A binder that approaches the side of a helical protein often has to recognize a surface already well served by water. The site considered here, on a WXG100 family type VII secretion target from Streptomyces, was rich in carboxylates and amides, with a few basic and hydrophobic side chains among them. The chemical problem was to cover such a surface while compensating its polar groups for the water they would lose.

The target had the sequence: MPGLTRSEESATRNGISSTEEAFSNIQVCRQDVENTKMNLGNSYGGSDGKKYQELLQQWDDQAEVISKNLNDVISTLNETLRQNNLTQGSQQEAVDQEFSQAQSIFDSLRG

The starting binder was an antibody Fv: VH: EVTLKESGPALVKPTQTLTLTCTFSGFSLSRRRMAVGWIRQPPGKALEWLANIDKDDEKSYNPSLKNRLTISKDTSKNQVVLTMTNMDPVDTATYYCARKLWDRYDVWGQGTMVTVSS VL: DIQMTQSPSSLSASVGDRVTITCLASEDVHFELAWYQQKPGKAPKLLIYAARVLQSGVPSRFSGSGSGTDYTLTISSLQPEDFATYYCQQGDKTPYTFGGGTKVEIK

Structures and effects on binding were all computed by a predictive model, and none was measured. Residues were numbered sequentially along each chain, without an antibody numbering scheme, and those of the binder are marked VH or VL. Each mutant was made from, and compared with, the best design up to that point, called the template. The initial template had no reliably predicted position on the target.

The mutation VH R33->D, in CDR-H1, gave a poorer predicted binder. It replaced a long, positive side chain with a short, negative one. Since neither design could be placed on the target with confidence, no contact could account for the difference.

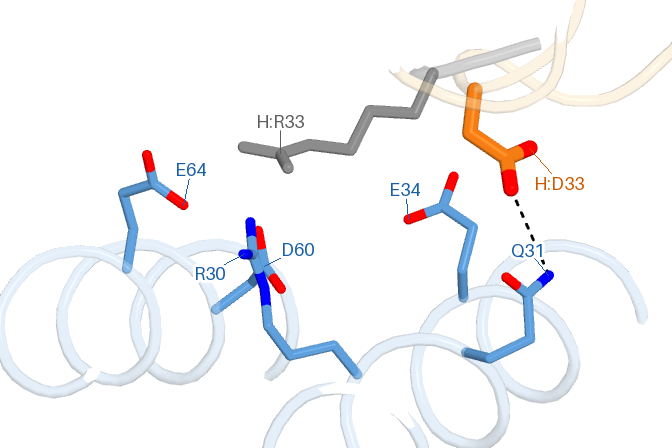
VH R33->D, with the old side chain in gray, the new one in orange, and target residues R30, Q31, E34, D60 and E64 in blue. The close-ups each come from a single predicted structure, whose polar contacts are dashed; only those that persist from model to model count as bonds in the text.

With VH R33->Y, the predicted effect was positive, and the mutant became the template. A defined complex now emerged, in which the tyrosine lay against target D60 and formed hydrogen bonds with target R30, D60 and E64. Tyrosine probably suited this patch of mixed charge because it is neutral, offers a rigid ring for packing, and can both donate and accept a hydrogen bond.

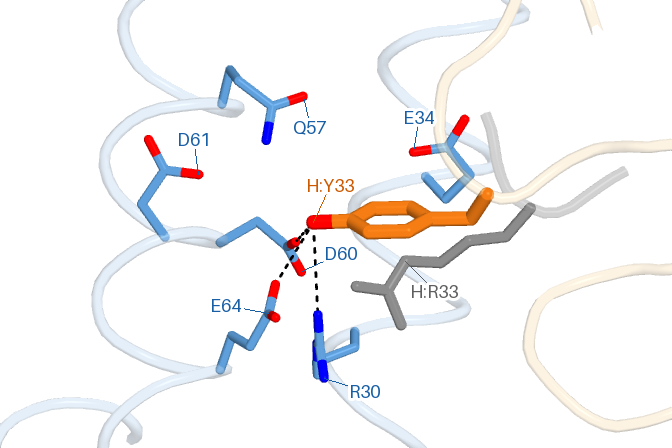
VH R33->Y beside target R30, E34, Q57, D60, D61 and E64.

The framework mutation VL Y49->H weakened the modelled interaction. The tyrosine had only grazed target Q27 and Q31, yet with histidine the placement of the Fv became uncertain. Such light contacts did not readily explain the result, although the larger ring may have helped to support the neighboring loops.

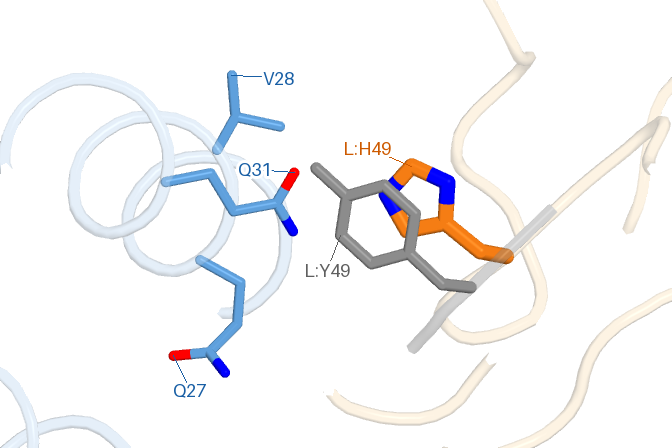
VL Y49->H with target Q27, V28 and Q31.

VL F31->G, in CDR-L1, produced a poorer predicted binder. The phenyl ring had rested against target E20, F23 and I74, the latter two forming a hydrophobic patch, and the mutant had no well-defined binding mode. Glycine removes the side chain and also loosens the backbone, and either change could have contributed.

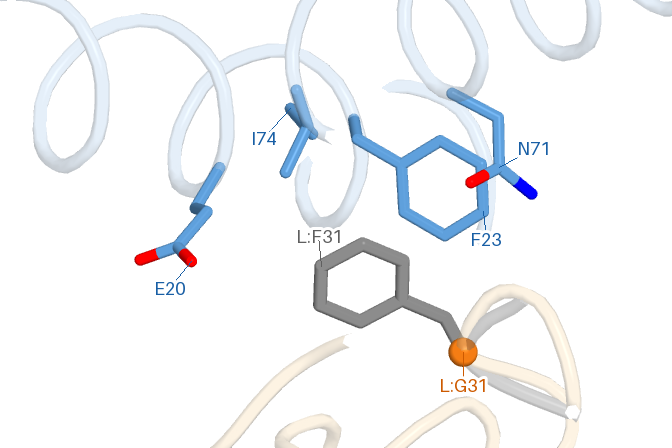
VL F31->G, superimposed on the template's pose, with target E20, F23, N71 and I74.

The predicted effect of VL R52->N, in CDR-L2, was negative. Arginine had packed against target E20 and formed a salt bridge with it, whereas the asparagine mutant could not be docked reliably. A short, neutral amide presumably had neither the reach nor the charge to hold that carboxylate.

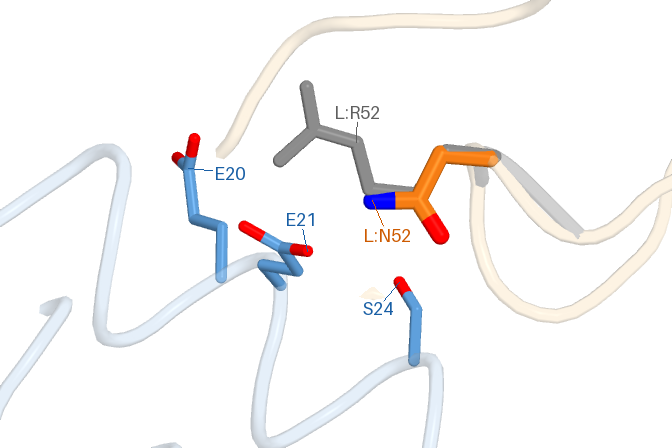
VL R52->N, overlaid on the template's pose, with target E20, E21 and S24.

When VH W102->D was introduced in CDR-H3, the modelled interaction became much weaker. The indole had lain across target R30, Q31 and E34, and without it no dependable complex was predicted. Long polar side chains have methylene groups on which a broad ring can rest. Aspartate offered little surface for such packing and may also have been repelled by target E34.

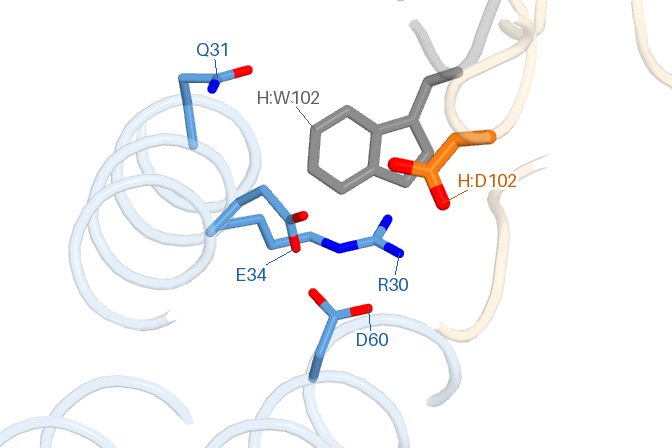
VH W102->D among target R30, Q31, E34 and D60.

VH R104->S, in the same loop, made a far poorer predicted binder. The arginine had formed a hydrogen bond with target Q31, and its replacement left the binding mode unresolved. Serine was probably too short to reach that amide. The penalty seemed large for this contact alone, so the arginine may also have helped to shape the loop.

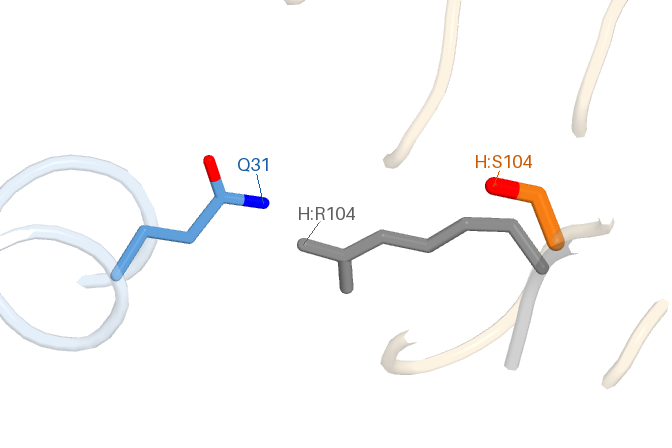
VH R104->S and target Q31.

VH R32->K, in CDR-H1, strengthened the modelled interaction and joined VH Y33 in the template. Arginine had packed against target Q57 and formed salt bridges with target D61 and E64, while lysine kept only the bridge to D61. The contacts therefore did not explain the gain. Possibly the smaller charged group was easier to accommodate while still complementing the acidic surface.

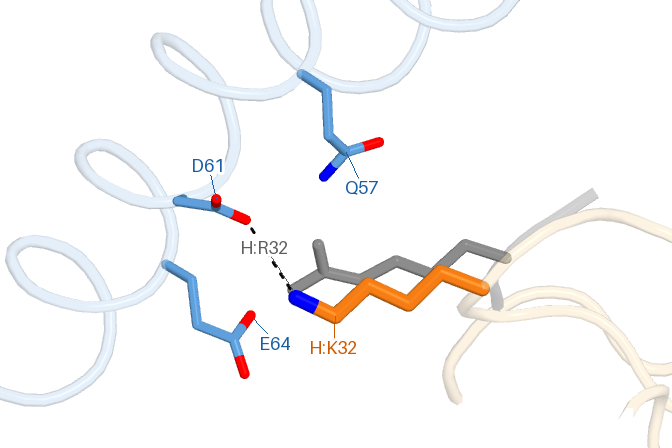
VH R32->K facing target Q57, D61 and E64.

For VL V53->I, in CDR-L2, the predicted effect was negative. Valine had made a hydrophobic contact with target V28, but the isoleucine mutant had no trustworthy position on the target. Both side chains are nonpolar and branched at the beta carbon, which suggested that there was little room for the extra carbon.

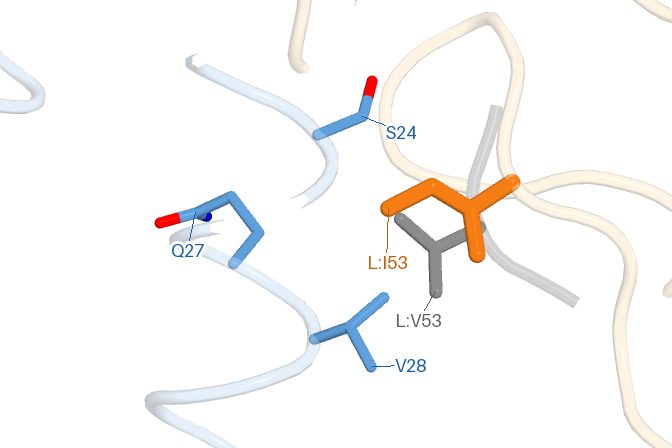
VL V53->I near target S24, Q27 and V28.

The VL F31->W mutant was a poorer predicted binder. Tryptophan touched the same target residues as phenylalanine, namely E20, F23 and I74, but contacts shifted elsewhere. Hydrogen bonds were lost between the backbone of VL H30 and target N71 and between VL S67 and target E20, while VH R31 gained one to the backbone of target K37. The bulkier ring may have kept its own packing at the cost of displacing its VL neighbors.

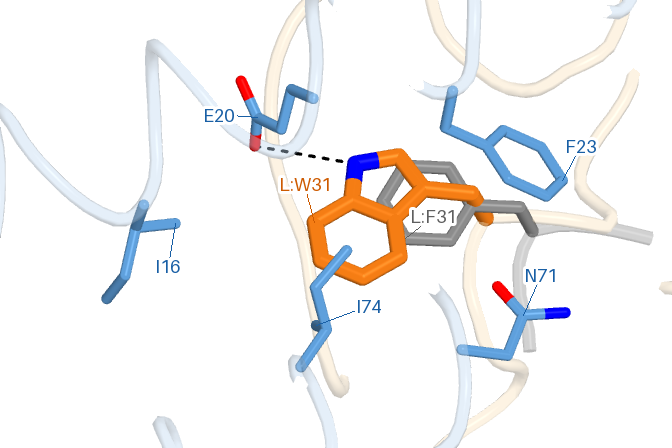
VL F31->W with target I16, E20, F23, N71 and I74.

VL R52->H had a strongly negative predicted effect. The template's packing and salt bridge at target E20 gave way to a complex of uncertain geometry. Although often classed as basic, histidine is mostly uncharged at neutral pH and is shorter than arginine, so it was probably an inadequate partner for the glutamate.

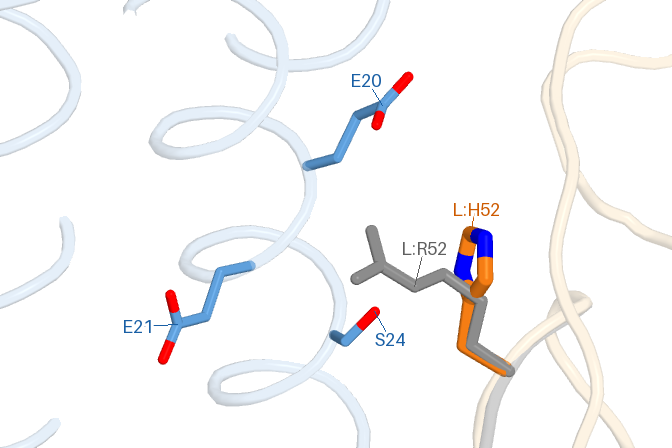
VL R52->H, laid over the template's pose, with target E20, E21 and S24.

VL F31->N left the modelled interaction essentially unchanged, and the template kept its phenylalanine. Asparagine still packed against target F23, gave up target E20 and I74, and added a hydrogen bond to target N71. Nearby, VL R52 came into contact with target S24. These gains apparently offset the lost packing, indicating that the position did not require an aromatic ring.

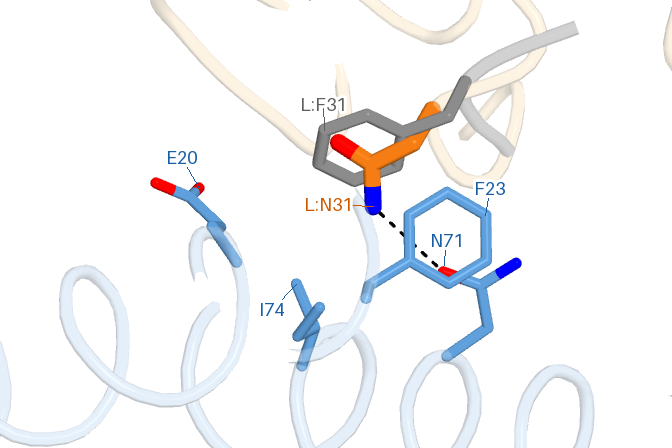
VL F31->N alongside target E20, F23, N71 and I74.

VL R52->N, repeated on the template that now carried VH K32, gave a far poorer predicted binder. Removing the arginine that lay against target E20 and paired with its charge again left the Fv without a settled orientation. The improvement in VH evidently could not make up for this loss in VL.

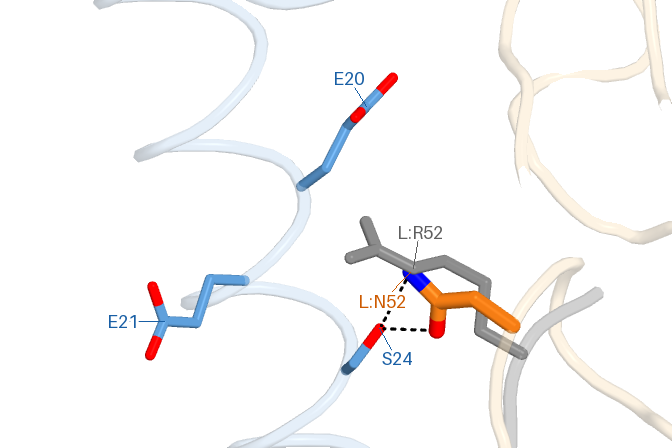
VL R52->N next to target E20, E21 and S24.

With VH W102->Q, the modelled interaction weakened sharply. The ring's packing against target R30, Q31 and E34 was removed, and no reliable arrangement took its place. Because neutral glutamine, like aspartate, carried a large penalty, charge repulsion could not be the common cause. Loss of the broad aromatic surface fitted both results.

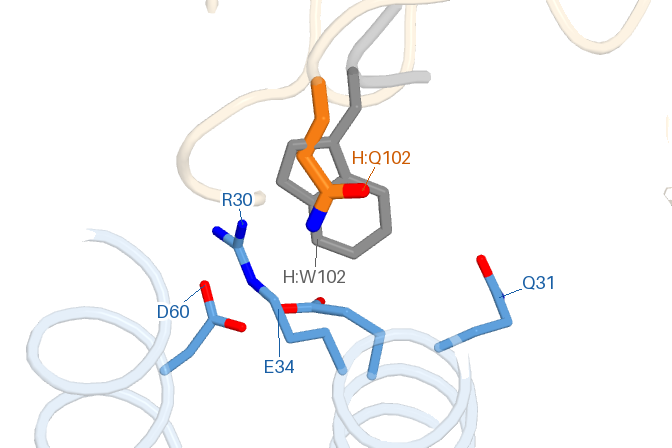
VH W102->Q with target R30, Q31, E34 and D60.

VL E32->W, in CDR-L1, yielded a better predicted binder and was carried forward. The glutamate had made no consistent contact, whereas tryptophan packed against target F23, Q27 and S67. Elsewhere, VH W102 exchanged its contact with target E34 for one with target D60, and VL S67 lost its hydrogen bond to target E20. The likely benefit was that a charge with no partner on the target had been replaced by a ring large enough to reach the hydrophobic patch.

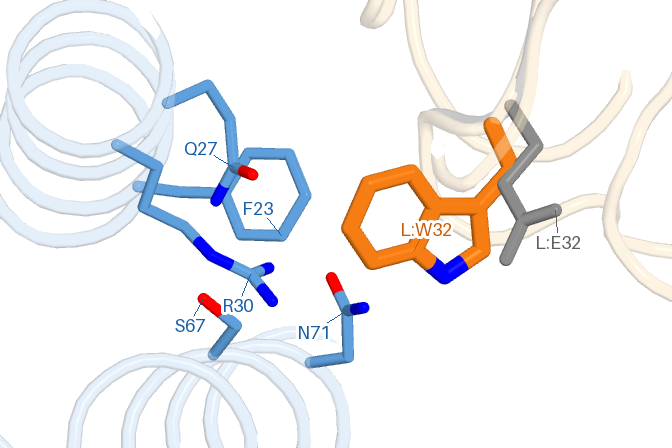
VL E32->W among target F23, Q27, R30, S67 and N71.

On the template containing VL W32, the predicted effect of VL R52->H was strongly negative. Arginine had still supplied packing and a salt bridge at target E20, and the histidine mutant again could not be positioned with confidence. The added aromatic contact in CDR-L1 did not appear to make this ion pair dispensable.

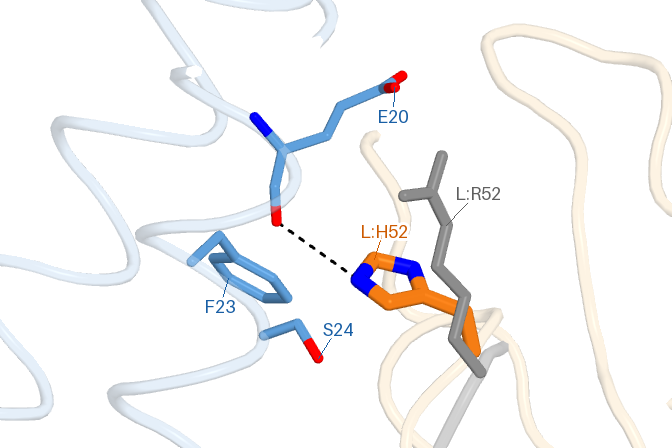
VL R52->H beside target E20, F23 and S24.

VL R52->P made the modelled interaction much weaker. Proline could not reproduce the arginine's pairing with target E20, and the binding mode became ill-defined. Its ring may also have strained CDR-L2, but the results with asparagine and histidine suggested that lost charge and reach were explanation enough.

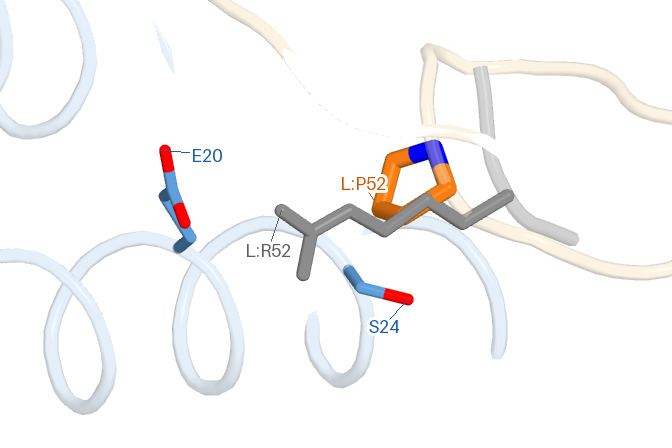
VL R52->P with target E20 and S24.

VL F31->L had a positive predicted effect and was retained. Of the phenylalanine's contacts with target E20, F23 and I74, leucine kept only F23. At the same time, VL R52 gained a hydrogen bond to target S24, and VL S67 recovered its bond to target E20. A more compact side chain may have let these neighbors settle closer while still covering the target's ring. That reading fitted the penalties for glycine and tryptophan and the tolerance of asparagine, although those mutants had been made before VL W32 was present.

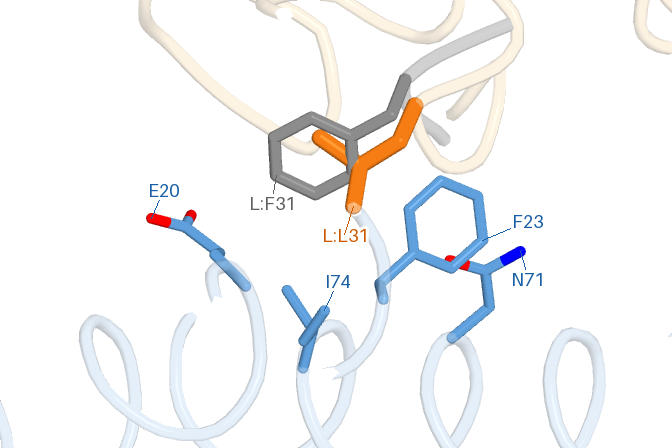
VL F31->L near target E20, F23, N71 and I74.

The best design of the series thus combined VH R32->K, VH R33->Y, VL F31->L and VL E32->W. It was a far better predicted binder than the starting Fv, although its interface was modelled with only moderate confidence.

Its sequence was: VH: EVTLKESGPALVKPTQTLTLTCTFSGFSLSRKYMAVGWIRQPPGKALEWLANIDKDDEKSYNPSLKNRLTISKDTSKNQVVLTMTNMDPVDTATYYCARKLWDRYDVWGQGTMVTVSS VL: DIQMTQSPSSLSASVGDRVTITCLASEDVHLWLAWYQQKPGKAPKLLIYAARVLQSGVPSRFSGSGSGTDYTLTISSLQPEDFATYYCQQGDKTPYTFGGGTKVEIK

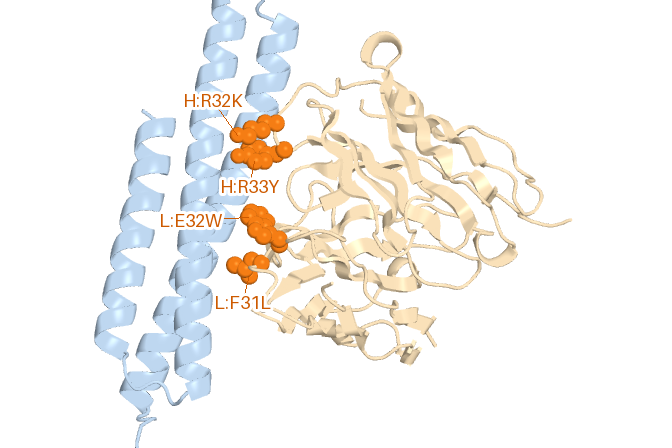
The whole final complex, with the target in pale blue, the binder in pale orange, and side chains that differ from the start as orange spheres.

Taken together, the predictions favored long, positive side chains opposite the target's carboxylates. The clearest case was VL R52, which paired with target E20 and hydrogen-bonded to its backbone and to target S24. VH K32 paired with target D61 and, in the final complex, also touched target Q57. VH R31, which was never varied, paired with target E34. Hydrogen bonds supplemented these ion pairs, from VH R104 to target Q31, from VL D28 to target S75, and from the backbone of VL H30 to target N71.

The predictions also favored broad rings against the helices. VH W102 covered target R30, Q31, E34 and D60, while VH Y33 lay on target D60 and E64, though its earlier hydrogen bonds were absent from the final model. Target F23 was best served by the large VL W32 beside the medium-sized VL L31, and target V28 by the compact VL V53.

The changes to avoid, by the same predictions, were shorter, uncharged replacements for VL R52 or VH R104, smaller polar residues in place of VH W102, an acid at VH position 33, and histidine in place of VL Y49. Size also had to be matched locally: isoleucine was disfavored at VL position 53, as were both glycine and tryptophan at VL position 31.